Designing a minibinder against a mannose-6-phosphate isomerase-like protein

The target is a mannose-6-phosphate isomerase-like protein (cupin superfamily) from Actinomycetota.

Target sequence: MDGVIAAPEVFRVLFENDRVRVVEVHIEAGQRVAEHTHRRPSVVVVEQPARLRYHADVHFAGDVEPVAMAGDHSVGDSPGEAVAGLLWSDPVGPHVVENVDDHAFHAVRIELKDVPGETARRHEAEV

Starting binder: SLEELIELYRKIRRFLSAIRAGSSRERIEAARDDAVDMIERLLAAGELPEMIQDLLEALRRRRR

Predicted starting complex, target first:
């Protein structure tokens, strides 16, 4: 289930047209985000980093493989103009994420609608 | 290159700022095209995910 549908309190559409969907992501301290997917490749801008715990043990029920990621993650640690907050995200299968930090996580996903399925050579998260 | 990533980041921030400020449709769409055209060029060249990954790896080494 798309994140905007599964967790509309976390994922908010800021702008959308035929080329992109811009989604604001805001996860309060301690908030657990319902199981969701991200079906499009995206450029992610992290504006407020936080430790996120991904739960890869959730039930898989779709065409997209579950994200094989567990444990705590610090996503972006340099607010302001640092390019360190710039991330690439391939499509992500069903997962649950929890903000285990004491402050909110805030980011923006720029979802790319015109990217061909094999544009990015992607395997960095697999092994 | 790092210089291209900095330029892309700047274009993206300009686009997001225009959205948040409630700028005119024309201004938002111009900033969108500027950022998205660059994203698509770098992706067509096969470089964008690797450039971002290389940056993240370099930053991890500085923290160790």
């Amino acid at each position: 289930m798309d994140g905007v549908i599964a967790a509309p309190e976390v994922f908010r559409v800021l702008f959308e047209n035929d080329r992109v969907r811009v989604v604001e992501v805001h996860i309060e301290a301690g908030q657990r985000v319902a199981e969701h997917t991200h079906r499009r490749p995206s450029v992610v801008v992290v504006e407020q980093p936080a430790r996120l715990r991904y739960h890869a043990d959730v039930h898989f029920a779709g065409d997209v493989e579950p994200v094989a990621m567990a444990g705590d993650h610090s996503v972006g640690d340099s607010p302001g103009e640092a390019v360190a907050g710039l991330l690439w995200s391939d499509p992500v299968g069903p997962h649950v994420v929890e903000n285990v930090d004491d402050h909110a996580f805030h980011a923006v996903r720029i979802e790319l609608k015109d990217v061909p399925g094999e544009t990015a050579r992607r395997h960095e998260a697999e092994v | 290159s790092l210089e291209e990533l900095i330029e892309l980041y700047r274009k993206i921030r300009r686009f997001l700022s225009a959205i948040r400020a409630g700028s005119s449709r024309e201004r938002i769409e111009a900033a969108r095209d500027d950022a998205v055209d660059m994203i698509e060029r770098l992706l067509a060249a096969g470089e964008l995910p690797e450039m971002i990954q290389d940056l993240l790896e370099a930053l991890r080494r500085r923290r160790r």

All structures and outcomes below are computed by a structural model, and none has been verified by experiment.

1. With the starting binder as the reference, the replacements L2→F, I39→F and L55→Q are predicted to weaken binding sharply. In the reference, helix 2 residue I39 rests against target V43 and L112, L55 in helix 3 meets target V83, and L2 only grazes that valine. The candidate cannot be placed reliably, so its contacts are unknown. A ring may crowd the site at 39, or glutamine may be too polar at 55.

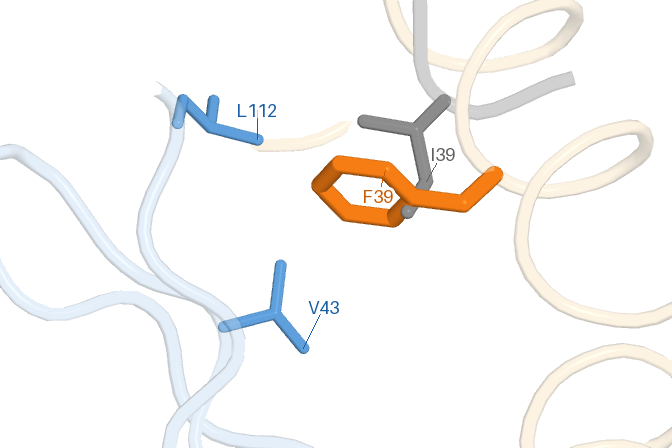
Binder I39→F beside target V43 and L112, with the old side chain gray, the new one orange and target residues blue, as in all close-ups. These views use one predicted model apiece and draw its polar contacts as dashes; a bond that most other predictions lack is treated as absent in the text.

2. L2→W, I12→V and L48→V are together expected to reduce affinity. Binder I12, in helix 1, normally contacts target I110, while L48, in helix 3, lies against target W88. Shortening both could leave hydrophobic gaps, but the pose is uncertain and the bulky tryptophan might also contribute.

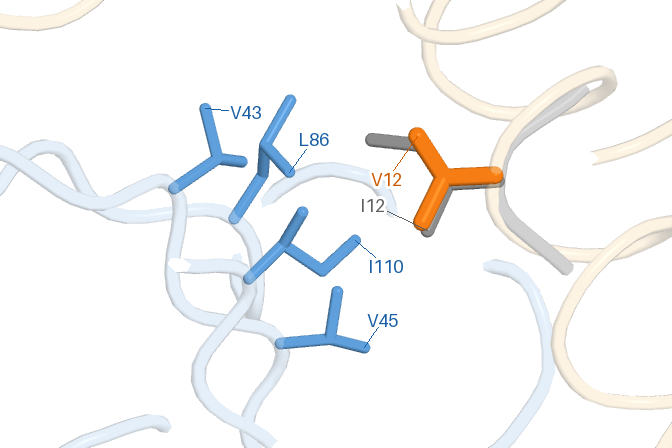
Binder I12→V near target V43, V45, L86 and I110, with the candidate laid onto the reference pose.

3. E29→D with L56→N is predicted to strengthen binding. Neither acid at helix 2 position 29 holds a lasting target contact here. In helix 3, L56 lay against target L87, whereas N56 hydrogen-bonds to the backbone of target L86. An amide suits the exposed backbone of a strand, making this a plausible source of the gain, though the replacements are not tested separately. This candidate becomes the reference.

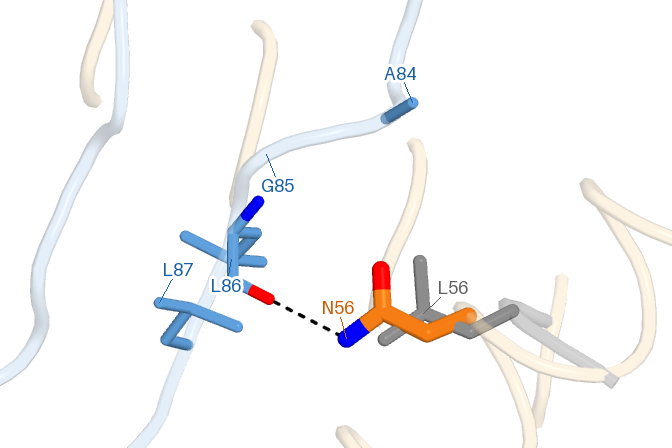
Binder L56→N beside target A84, G85, L86 and L87.

4. For L16→F, R32→W and P49→I, the predicted effect is strongly negative. Each helix has a contact altered: L16 meets target V108, R32 lies along target F15, N17 and V20, and P49 touches target W88. The larger side chains may not fit, although no dependable pose emerges to show a clash.

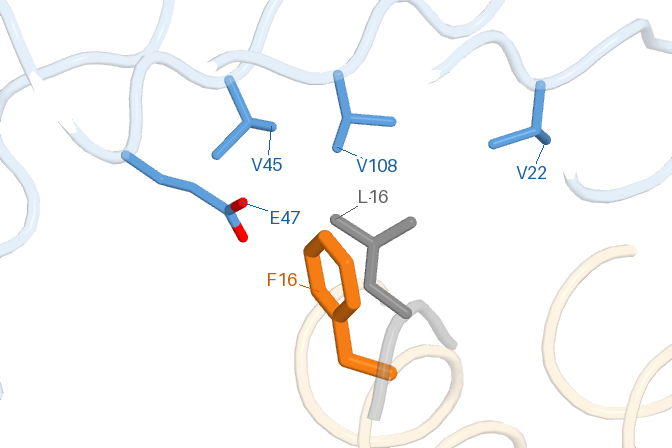
Binder L16→F near target V22, V45, E47 and V108, with the candidate laid onto the reference pose.

5. The combination I6→R, R13→M and L43→K is predicted to be deleterious. In helix 1, R6 forms a salt bridge with target E81 and leans on target V83, which I6 only grazed. M13 brushes target V45 and E47, where R13 had no stable partner. In helix 2, however, L43 contacted target W88 and V115, and K43 exchanges them for target L112. Losing that hydrophobic fit may outweigh the new salt bridge.

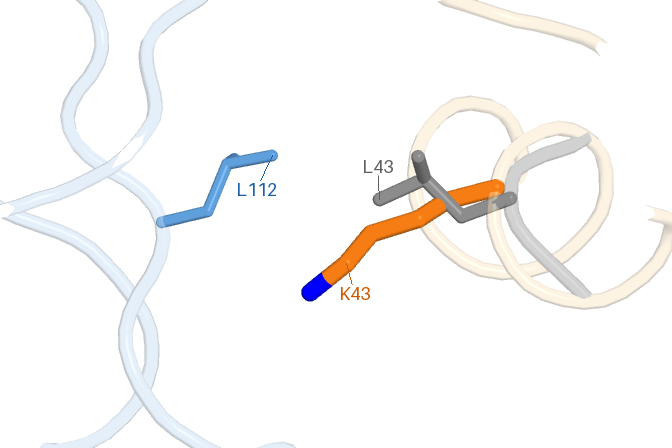
Binder L43→K beside target L112, with the old binder laid onto the new pose.

6. L5→N, I28→A and L59→A are expected to reduce affinity. All three positions let go of the target: L5 loses its light touch on target L86, I28 leaves target F15, and L59 leaves target A84. The binder shifts and its I12 picks up target L86, which apparently does not make up for the hydrophobic surface removed.

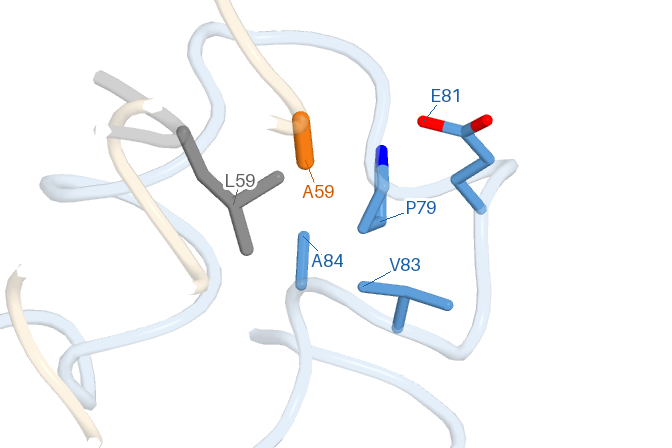
Binder L59→A near target P79, E81, V83 and A84.

7. The predicted effect of L5→F, I39→L and R63→F is negative. F5 sits more firmly on target L86, and binder I52 gains target V43. But L39 only skims target V43 and L112, and F63, near the end of helix 3, trades a contact with target D77 for a faint one with target E81. Binder I19 also loses target F15. Taken with the earlier phenylalanine at 39, this suggests that isoleucine's shape matters there, though neither change is isolated.

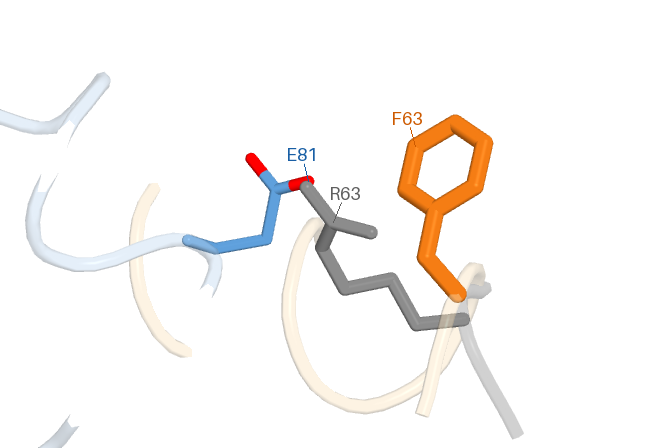
Binder R63→F beside target E81, with the old binder laid onto the new pose.

8. R13→M, R20→A and E40→I are predicted to weaken binding greatly. In the reference, helix 1 residue R20 forms salt bridges with target E24 and E47, and helix 2 residue E40 pairs with target R19. Alanine and isoleucine can supply neither interaction. The candidate has no trustworthy pose, perhaps because charge pairing is removed from both helices at once.

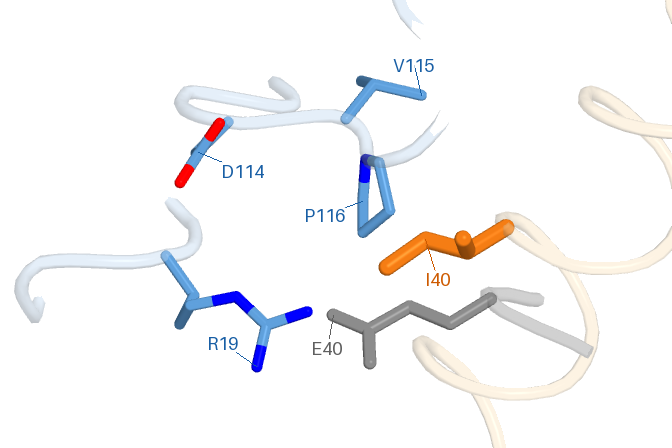
Binder E40→I near target R19, D114, V115 and P116.

9. L16→F, N56→I and R63→Q are expected to reduce affinity severely. An isoleucine side chain cannot make N56's hydrogen bond to target L86, and the reference contacts of L16 with target V108 and R63 with target D77 are also at stake. Both candidates carrying F16 lack a reliable pose, which hints that a ring is too large there, but each has other possible culprits.

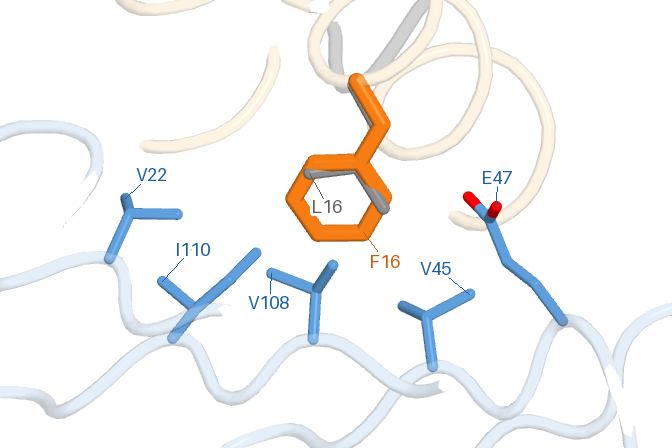
Binder L16→F near target V22, V45, E47, V108 and I110.

10. Together, R13→M, R20→A and L43→R are predicted to be deleterious. A20 gives up the salt bridges to target E24 and E47, while M13 only brushes target V45. R43 keeps target V115 and reaches target L112 but loses target W88. Elsewhere, binder I19 and I28 come away from target F15, and binder R32 from target V20. The penalty is smaller than in candidate 8, possibly because E40 remains.

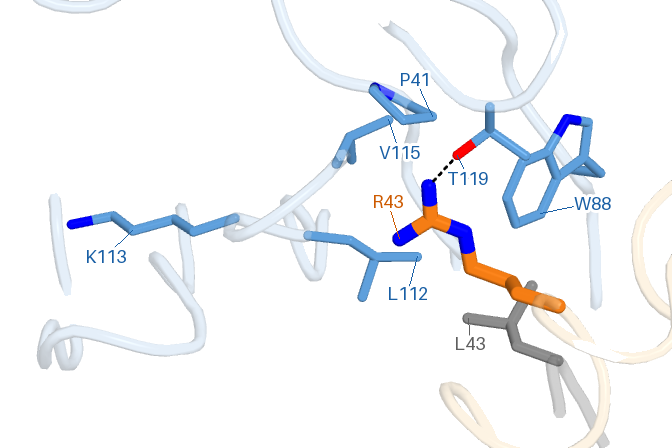
Binder L43→R among target P41, W88, L112, K113, V115 and T119.

11. R13→M, E40→L and P49→L are predicted to weaken binding. L49 still contacts target W88, as proline did, and M13 again grazes target V45 and E47. L40 settles against target D114 in place of the salt bridge to target R19, a poor chemical match that may explain the decline. M13 remains a suspect too, since every candidate carrying it falls behind.

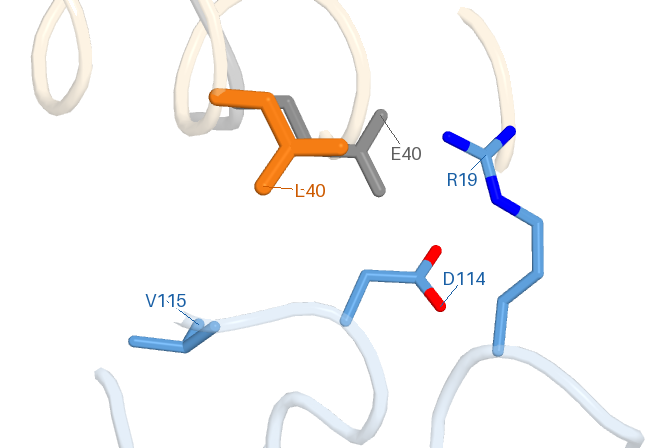
Binder E40→L near target R19, D114 and V115.

12. With F15→T, L43→Y and L59→F, the predicted effect is negative. Y43 retains target W88 and V115, and F59 retains target A84. The clearest loss is in helix 1, where binder F15 lay against target F15 and V22 and the small, polar threonine holds neither. The pose shifts, with binder I19 leaving target F15 and binder I12 gaining target V45. The missing aromatic ring is a likely contributor.

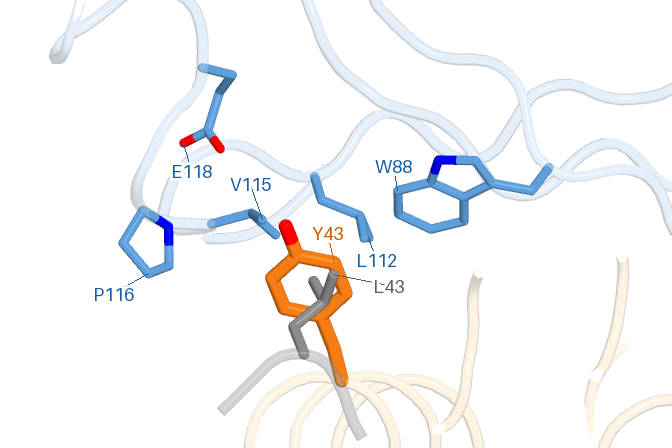
Binder L43→Y among target W88, L112, V115, P116 and E118.

13. Y9→M with D37→E is predicted to be neutral. In helix 1, Y9 contacted target A82 and L86, while the flexible M9 reaches target V45, V83 and L86. In helix 2, E37 loses the salt bridge that D37 made with target R19. Binder L2, L5 and R13 gain contacts with target P79, L86 and the A82 backbone, respectively, while binder I19, V36 and L59 lose target F15, R19 and A84. Gains and losses seem to cancel, and the reference is unchanged.

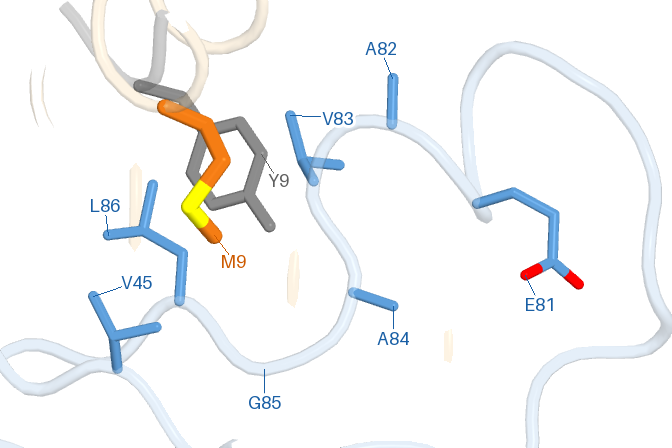
Binder Y9→M near target V45 and the stretch from E81 to L86.

14. S17→T, L55→V and R63→A are expected to enhance affinity. Helix 1 position 17 has no lasting target contact before or after, V55 touches target V83 more lightly than leucine did, and A63 gives up target D77. These contacts do not explain the improvement. All three replacements carry forward into the new reference.

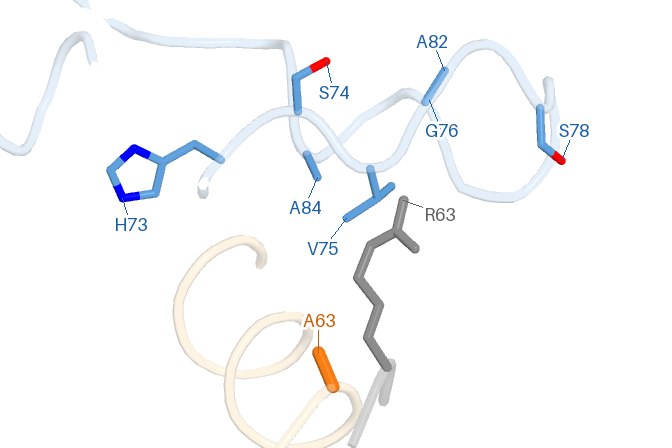
Binder R63→A near target H73, S74, V75, G76, S78, A82 and A84.

15. R14→A, L43→R and A63→R are expected to reduce affinity. Helix 1 position 14 stays off the target, and the restored R63 only grazes target S74. R43 abandons target W88 and V115 for target L112, while binder I19 loses target L14 and binder R32 loses target N17. Every candidate with a positive charge at 43 loses W88 there, suggesting that this site prefers a nonpolar side chain.

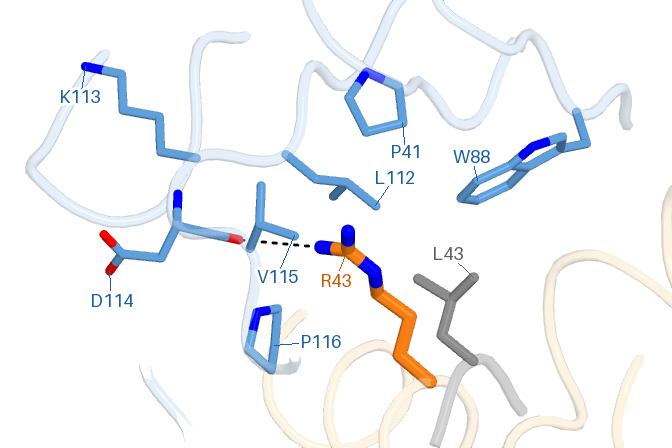
Binder L43→R among target P41, W88 and the stretch from L112 to P116.

16. E3→P, R32→G and A63→R are predicted to be beneficial. Position 3, at the start of helix 1, makes no stable target contact either way. G32 surrenders contacts with target F15, N17 and V20, but also removes a positive charge close to target R19. Binder F15 now reaches target V20 as binder V36 leaves it, and binder R25 lies against target F15 and hydrogen-bonds to the target E16 backbone. R63 contacts target H73 and hydrogen-bonds to the target S74 backbone. Less repulsion and more room at 32 may help, while R63's value seems to depend on context, given the previous two candidates. This design becomes the reference.

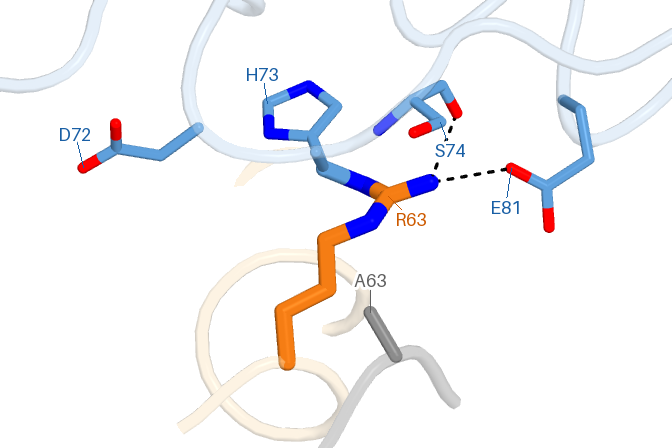
Binder A63→R near target D72, H73, S74 and E81, with the old binder laid onto the new pose.

17. Binder E47→R with P49→L is predicted to leave binding about the same. Position 47, in helix 3, has no lasting target partner with either charge, and leucine at 49 contacts target W88 as proline does. That tolerance makes P49→L an unlikely cause of the decline in candidate 11. Neither replacement is kept.

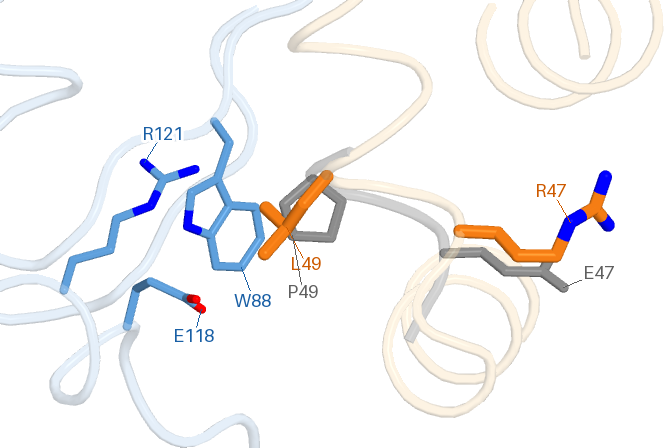
Binder P49→L and E47→R near target W88, E118 and R121.

The best design overall is candidate 16, predicted to bind far better than the start, with a confidently modelled interface. It carries E3→P, S17→T, E29→D, R32→G, L55→V and L56→N, with arginine restored at 63.

Final binder: SLPELIELYRKIRRFLTAIRAGSSRERIDAAGDDAVDMIERLLAAGELPEMIQDVNEALRRRRR

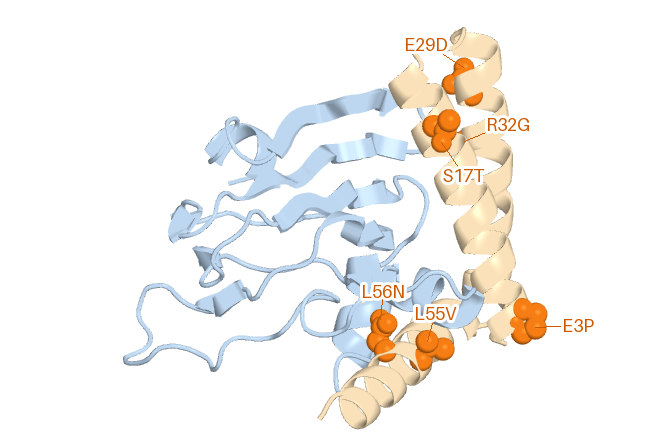
The final complex, with the target pale blue, the binder pale orange and side chains that differ from the start as orange spheres.

The predictions favor a broad hydrophobic face across all three helices. Binder F15, I19 and I28 cover the patch around target F15, while I12 and L16 meet target I110 and V108. I39 fits target V43 and L112, and L43, L48, P49 and I52 gather around target W88. L5, I6, Y9 and L59 cover target A82, V83, A84 and L86. Methionine at 9 and leucine at 49 appear tolerable.

Around that face, the predictions favor matched polar groups: R20 for target E24 and E47, and D33, D37 and E40 for target R19. Binder N56, R25 and R63 hydrogen-bond to the target backbone, and D29 hydrogen-bonds to target N17 in the final model. Glycine at 32 appears preferable to a large or positive side chain.

The predictions disfavor positive charges at 43, aromatic rings at 16 or 39, smaller residues at hydrophobic contacts such as 15 and 28, and loss of the charges at 20 or 40. Because every candidate combines replacements, these position-by-position preferences remain inferences.